Researcher: The target is isochorismatase from Burkholderiaceae.

Target sequence: MNRVTPIQHSPYTVSVYPIEQEPGLWFATYMIAEYRNGAERIVANVAMRHDTHRSEARARQAARRAGEHAAARLRQQ

Starting binder: SYEEKENEASSIIQELSEKAKESEKAKELLEKLRKRFEEIVKKKGWKVSAEKASLLIAIAAYLTFASSASEEYAEEMLKVAREIKKEYQ

The predicted pose of the binder on its target:
Amino acid sequence: MNRVTPIQHSPYTVSVYPIEQEPGLWFATYMIAEYRNGAERIVANVAMRHDTHRSEARARQAARRAGEHAAARLRQQ
Amino acid sequence: SYEEKENEASSIIQELSEKAKESEKAKELLEKLRKRFEEIVKKKGWKVSAEKASLLIAIAAYLTFASSASEEYAEEMLKVAREIKKEYQ
Repeated sequence: MNRVTPIQHSPYTVSVYPIEQEPGLWFATYMIAEYRNGAERIVANVAMRHDTHRSEARARQAARRAGEHAAARLRQQ
Repeated sequence: SYEEKENEASSIIQELSEKAKESEKAKELLEKLRKRFEEIVKKKGWKVSAEKASLLIAIAAYLTFASSASEEYAEEMLKVAREIKKEYQ
């Protein structure tokens, strides 16, 4: 199952998954997938368990930032 | 350790995902795996905010959430992954 996504130049895509651990206590996981030859492969999967936030939006933002930073480093290989 | 179990389960998931590109049976089993993993995560009581994701990404997210919480859940995830792998073979 795949969402409808515009074609991208980068072979790396960042996904983020916020989790409410307790009411009002959020963190998120970020993942980086590599798309090569029509195949999807996960190259990073990081739970930011200790970077907690009071809202889903803030946890998502933090994970997005970290994941995009990590993806940028992978692109420079 | 939970890391070892997570790594083996992840390997099974990725292998099945590769086979799903050309096998309807593998695709059906990968969807079954997602449902089973989702049930385990819900048993833990975590709320996962849905974002539309590929089947592979969703499964991996559930695996990481559950396995990092306890070795018991990592073992449960691995057991399910092994069962699904056997069903394909």

Modeller: All structures and binding effects here are computed predictions, not laboratory measurements.

Researcher: What do the binder mutations L56R and A60N do?

Modeller: The mutant scores below the starting design, which stays. Both positions lie in helix 3, but neither design docks reliably, so contacts cannot explain the drop.

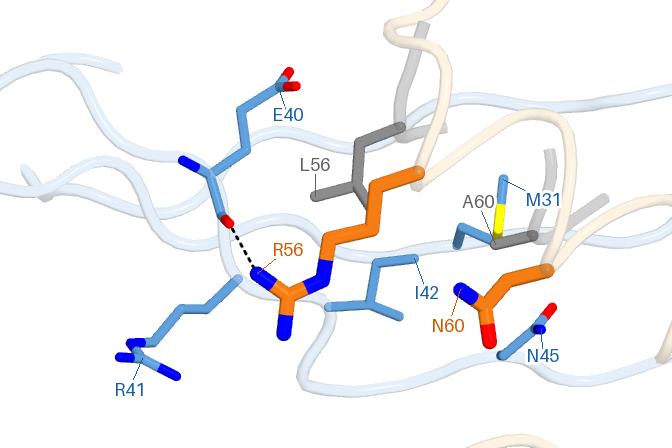
L56R and A60N, with old side chains gray, new ones orange, and target Met31, Glu40, Arg41, Ile42 and Asn45 blue. The close-ups each come from a single predicted structure, whose polar contacts are dashed; the text counts only contacts that most of the models share.

Researcher: And A50L with A60I?

Modeller: Predicted binding is stronger, and both carry forward. The binder now settles into place, with loop residue Leu50 against target Tyr17 and Ile60 against target Met31 and Asn45. Larger nonpolar side chains plausibly cover surface that alanine cannot.

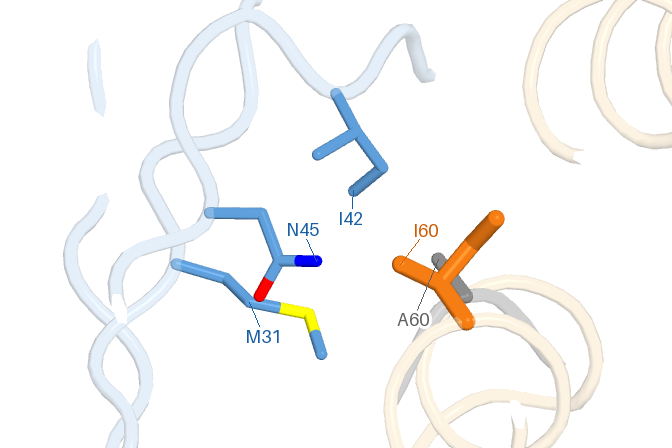
A60I beside target Met31, Ile42 and Asn45.

Researcher: What about Q14Y and S54N?

Modeller: They underperform the best design so far in silico. Gln14, in helix 1, hydrogen-bonds to the backbone of target Ile42, and loop residue Ser54 to target Glu40. The mutant's placement is uncertain, perhaps because those bonds are disturbed.

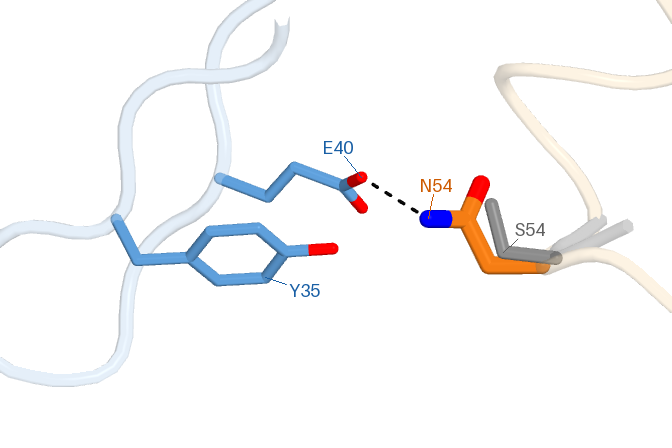
S54N near target Tyr35 and Glu40.

Researcher: S49A together with F65A?

Modeller: The calculation strongly disfavors them. They remove a loop hydroxyl bonded to target Glu56 and a helix 3 ring resting on target Ile19. No dependable binding mode remains, and the two effects cannot be separated.

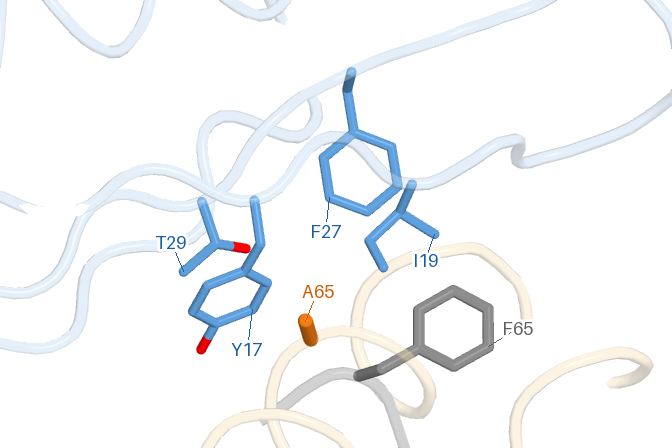
F65A with target Tyr17, Ile19, Phe27 and Thr29.

Researcher: How do S49I and S68E fare?

Modeller: They score about level, so neither is kept. Ile49 trades serine's bond to target Glu56 for packing against Pro18, Trp26 and Glu56, plus a backbone bond with Pro18. In helix 3, Glu68 meets target Ala47 and Arg49, where serine only grazes Arg49. Gains and losses may cancel.

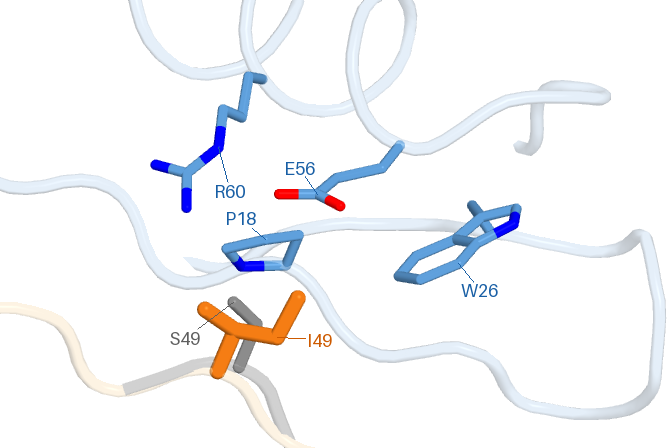
S49I among target Pro18, Trp26, Glu56 and Arg60.

Researcher: What happens with S10L and L56N?

Modeller: This mutant is superior by the score and becomes the best design so far. Position 10, in helix 1, makes no lasting target contact either way. Asn56 merely brushes target Glu40, whereas leucine lies against Glu40 and Ile42. Binder Trp46, Ile60 and Thr64 gain contacts with target Gln21, Ile42 and Ala47, respectively, so the benefit may be indirect.

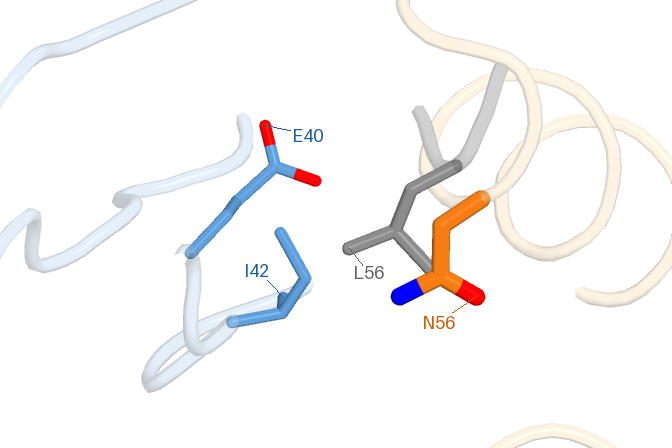
L56N beside target Glu40 and Ile42.

Researcher: And N56P with I57P?

Modeller: Predicted binding is far weaker, with no trustworthy placement. The mutant gives up Ile57, which nestles against target Tyr17, Met31, Glu40 and Ile42. Prolines also lack the backbone hydrogen-bond donor and probably distort helix 3.

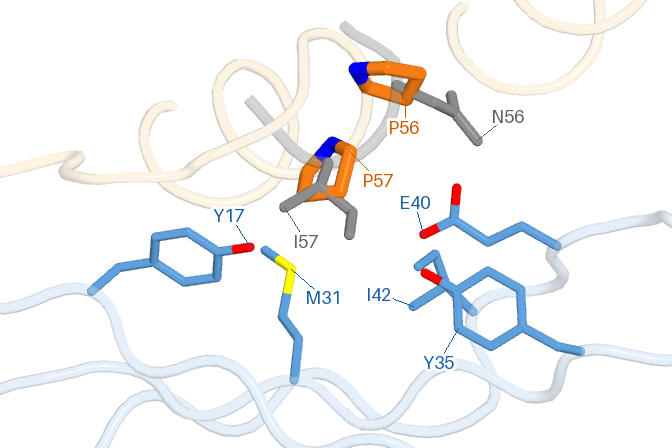
N56P and I57P near target Tyr17, Met31, Glu40 and Ile42.

Researcher: What of I60S and F65A?

Modeller: They score far above the best design so far, and both are kept. Ser60 retains target Met31 but releases Ile42 and Asn45. Ala65 retains target Ile19, releases Tyr17, Phe27 and Thr29, and bonds through its backbone to Gln21. In the binder's loop, Lys47 gains target Glu20 and Trp26. Smaller side chains may let the binder reseat, though F65A's result alongside S49A suggests that context matters.

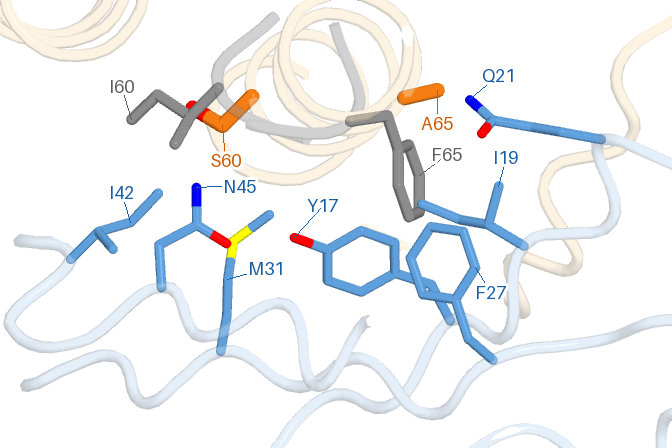
I60S and F65A with target Tyr17, Ile19, Gln21, Phe27, Met31, Ile42 and Asn45.

Researcher: W46H plus A61R?

Modeller: That mutant underperforms badly in silico and has no clear docking position. Loop residue Trp46 ordinarily touches target Gln21, and Ala61, in helix 3, sits against target Tyr17. A long, charged arginine may not fit there.

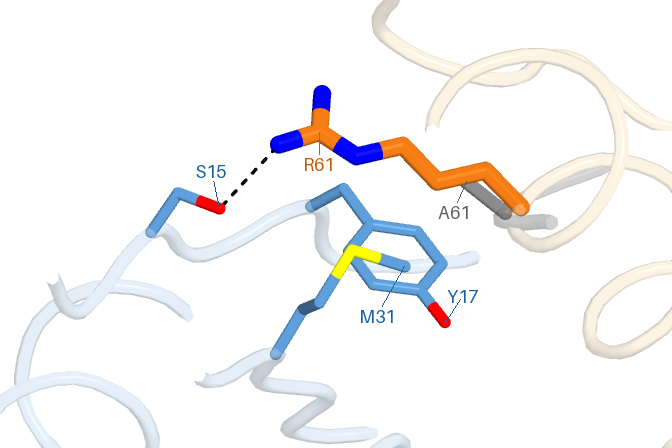
A61R near target Ser15, Tyr17 and Met31.

Researcher: How about S49L and A61Y?

Modeller: They are far inferior by the score. Leu49 keeps packing but lacks serine's hydrogen bonds to target Pro18, Glu56 and Arg60. Tyr61 extends beyond target Tyr17 to Ile19 and Pro18, while binder Asn56 loses a bond to target Glu40. The added bulk may shift the interface.

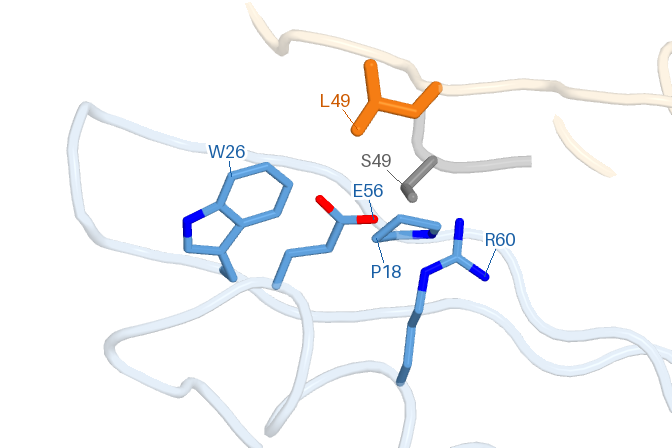
S49L among target Pro18, Trp26, Glu56 and Arg60.

Researcher: And I57T with S68V?

Modeller: Predicted binding is weaker. Thr57 keeps target Met31 but swaps Glu40 for Tyr17, while Val68 keeps target Phe27 but swaps Arg49 for Gln21. Binder Lys47 and Ser49 both leave target Trp26, which may outweigh gains elsewhere.

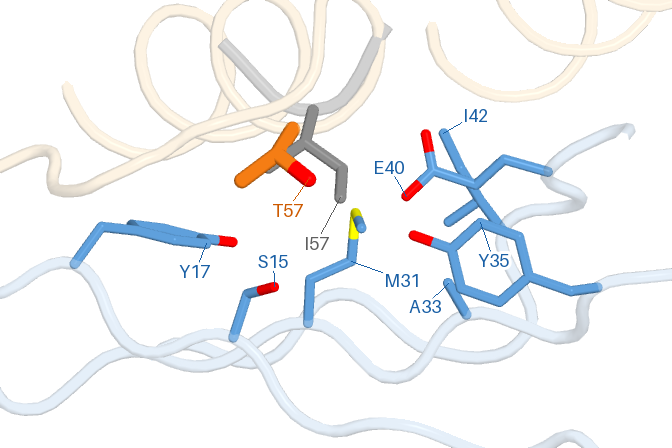
I57T near target Tyr17, Met31, Glu40 and Ile42.

Researcher: What do V48W and N56W give?

Modeller: They score far below the best design so far. Loop residue Val48 contacts target Tyr17, while Asn56 bonds to target Glu40 and touches Ile42. With two tryptophans, the binder finds no convincing seat, possibly through crowding.

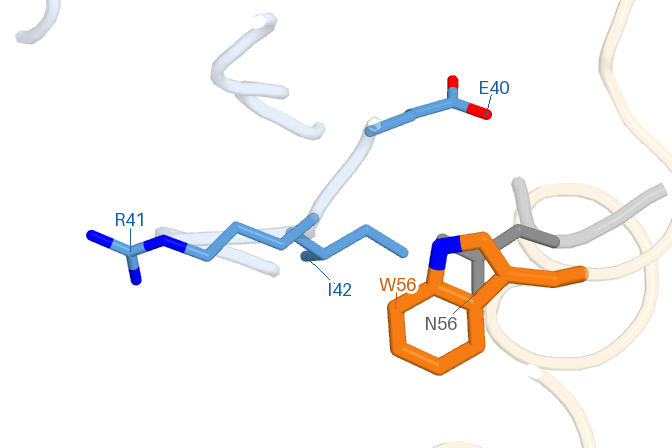
N56W beside target Glu40, Arg41 and Ile42.

Researcher: Y2L with S49I?

Modeller: The calculation favors this pair, and both carry forward. Position 2, in helix 1, has no persistent target contact before or after. Ile49 preserves the backbone bond to target Pro18 and packing against Trp26 and Glu56, but sheds serine's bonds to Glu56 and Arg60. Binder Val48 and Thr64 gain target Ile19. Nonpolar packing may compensate, though neither mutation is isolated.

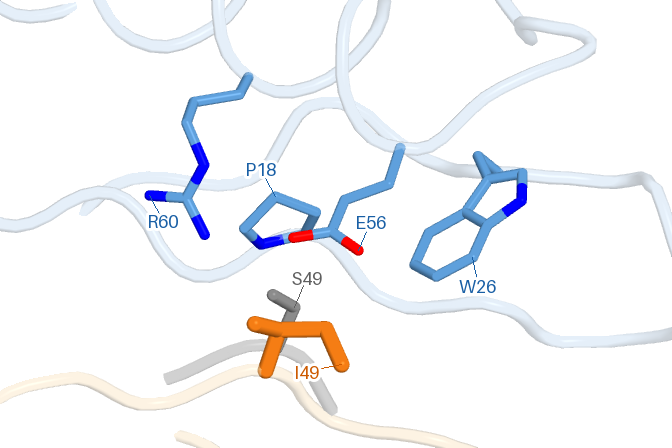
S49I with target Pro18, Trp26, Glu56 and Arg60.

Researcher: What about I49L and S60H?

Modeller: Predicted binding is essentially unchanged, and neither is adopted. Leu49 keeps isoleucine's contacts and adds packing against target Pro18. His60 reaches target Ile42 as well as Met31, but binder Gln14 loses target Glu40 and Arg41, perhaps offsetting that.

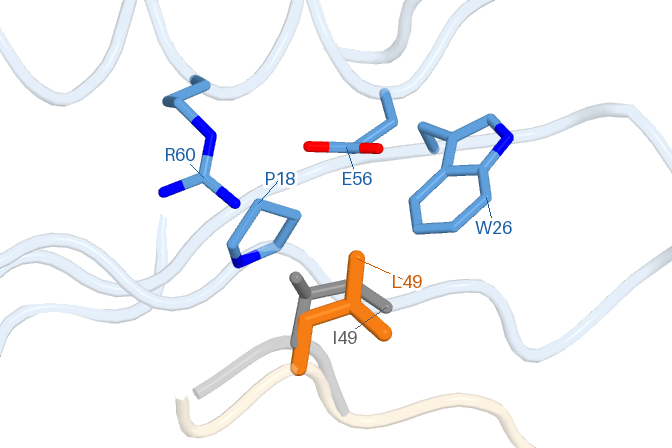
I49L among target Pro18, Trp26, Glu56 and Arg60.

Researcher: And K21W with N56Y?

Modeller: They are heavily disfavored by the calculation. In helix 1, Trp21 loses lysine's hydrogen bond to the backbone of target Gly38. Tyr56 lies along target Glu40, Arg41 and Ile42, bonding to Ile42's backbone instead of Glu40. The extra packing apparently cannot replace the lost polar links.

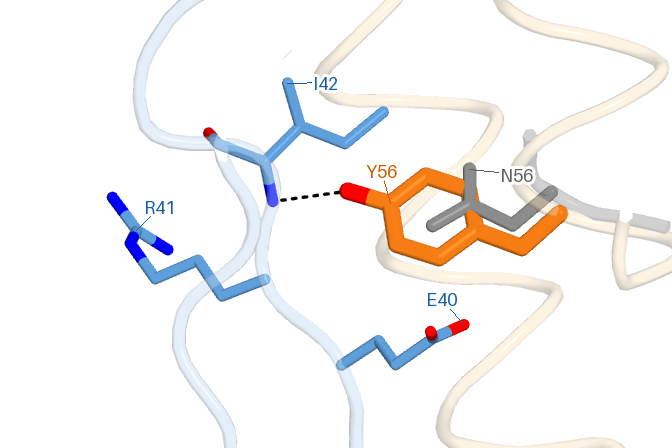
N56Y beside target Glu40, Arg41 and Ile42.

Researcher: How do I49W and S67Y compare?

Modeller: Predicted binding is much weaker. Trp49 keeps isoleucine's partners, while Tyr67, in helix 3, loses serine's faint contact with target Arg49. Binder Thr64 parts from target Tyr17 and Ile19, which may reflect a displaced helix.

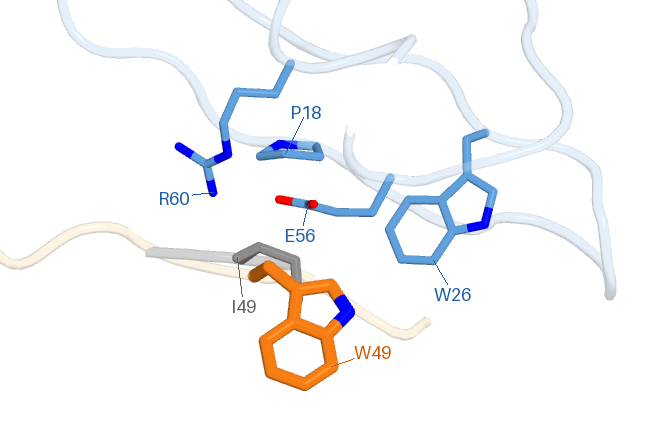
I49W among target Pro18, Trp26, Glu56 and Arg60.

Researcher: K47M and S54H?

Modeller: The mutant underperforms by a wide margin in silico. Met47 keeps the backbone bond to target Glu20 but loses lysine's packing there, and His54 still bonds to target Glu40. Binder Gln14 and Asn56, however, lose their bonds to Glu40, suggesting a disturbed polar network.

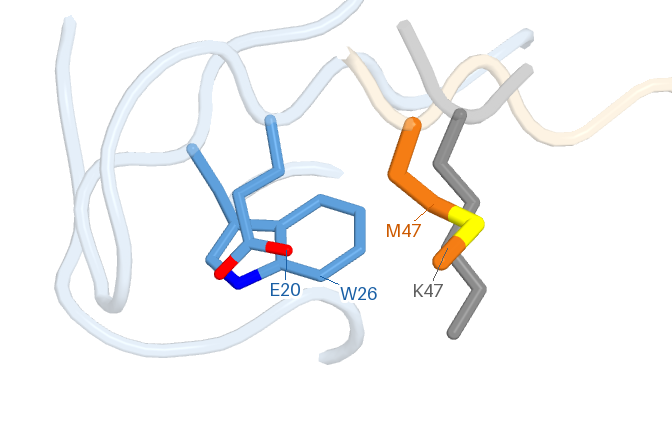
K47M near target Glu20 and Trp26.

Researcher: What comes of N56W with A65V?

Modeller: It is greatly inferior by the score, and its docking becomes uncertain. Both mutations add bulk where space may be tight: position 56 by target Glu40 and Ile42, and position 65 by target Ile19 and Gln21.

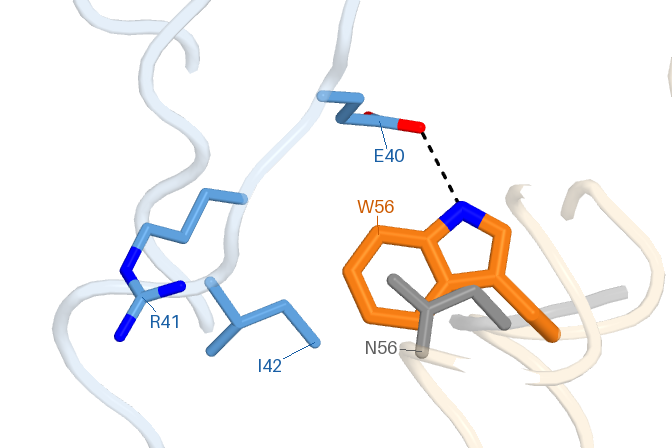
N56W with target Glu40, Arg41 and Ile42.

Researcher: And Q14D with I49V?

Modeller: This mutant scores far below the best design so far. Val49 retains isoleucine's contacts, but Asp14 loses glutamine's hold on target Arg41 and the backbone of Glu40. Aspartate is shorter and lacks the amide donor, making it the likelier cause.

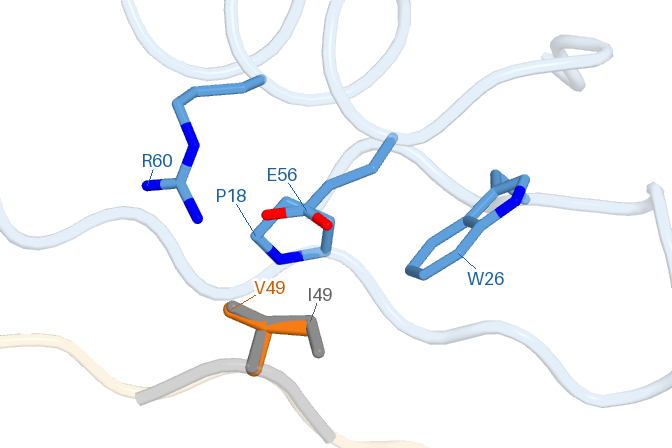
I49V among target Pro18, Trp26, Glu56 and Arg60.

Researcher: Which design is best overall?

Modeller: The one carrying Y2L, S10L, S49I, A50L, L56N, A60S and F65A. It scores far above the start, with a confidently predicted interface.

Final sequence: SLEEKENEALSIIQELSEKAKESEKAKELLEKLRKRFEEIVKKKGWKVILEKASLNIAISAYLTAASSASEEYAEEMLKVAREIKKEYQ

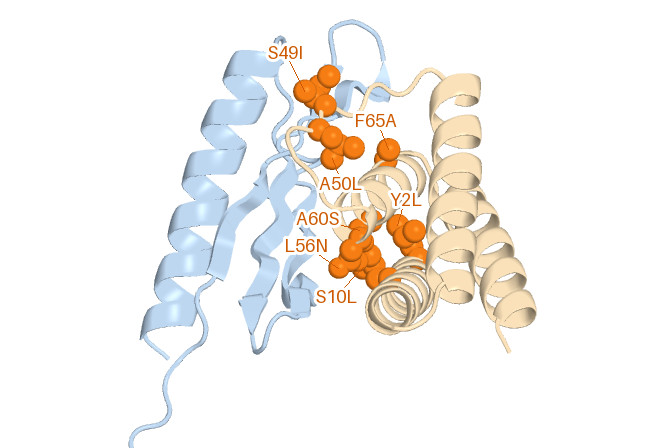
The final complex, with the target pale blue, the binder pale orange and side chains that differ from the start as orange spheres.

Researcher: What does this target want from a binder?

Modeller: The predictions favor a loop whose backbone pairs with the target's: Lys47 with target Glu20, and Ile49 with target Pro18. Isoleucine, or probably leucine, at position 49 suits target Trp26, while Trp46 and Val48 cover target Gln21 and Ile19.

They also favor hydrogen-bond donors, namely binder Gln14, Ser54 and Asn56 around target Glu40, and Lys21 at target Gly38. Helix 3 fares best with nonpolar Ile57 against target Met31 and Ile42, followed by small Ser60, Ala61, Thr64, Ala65 and Ser68 along the target's strands.

Designs fare poorly in silico with prolines in helix 3, aromatics at binder position 56, large residues at 61, or Gln14 replaced. Since the mutations come in pairs, these individual preferences remain inferences.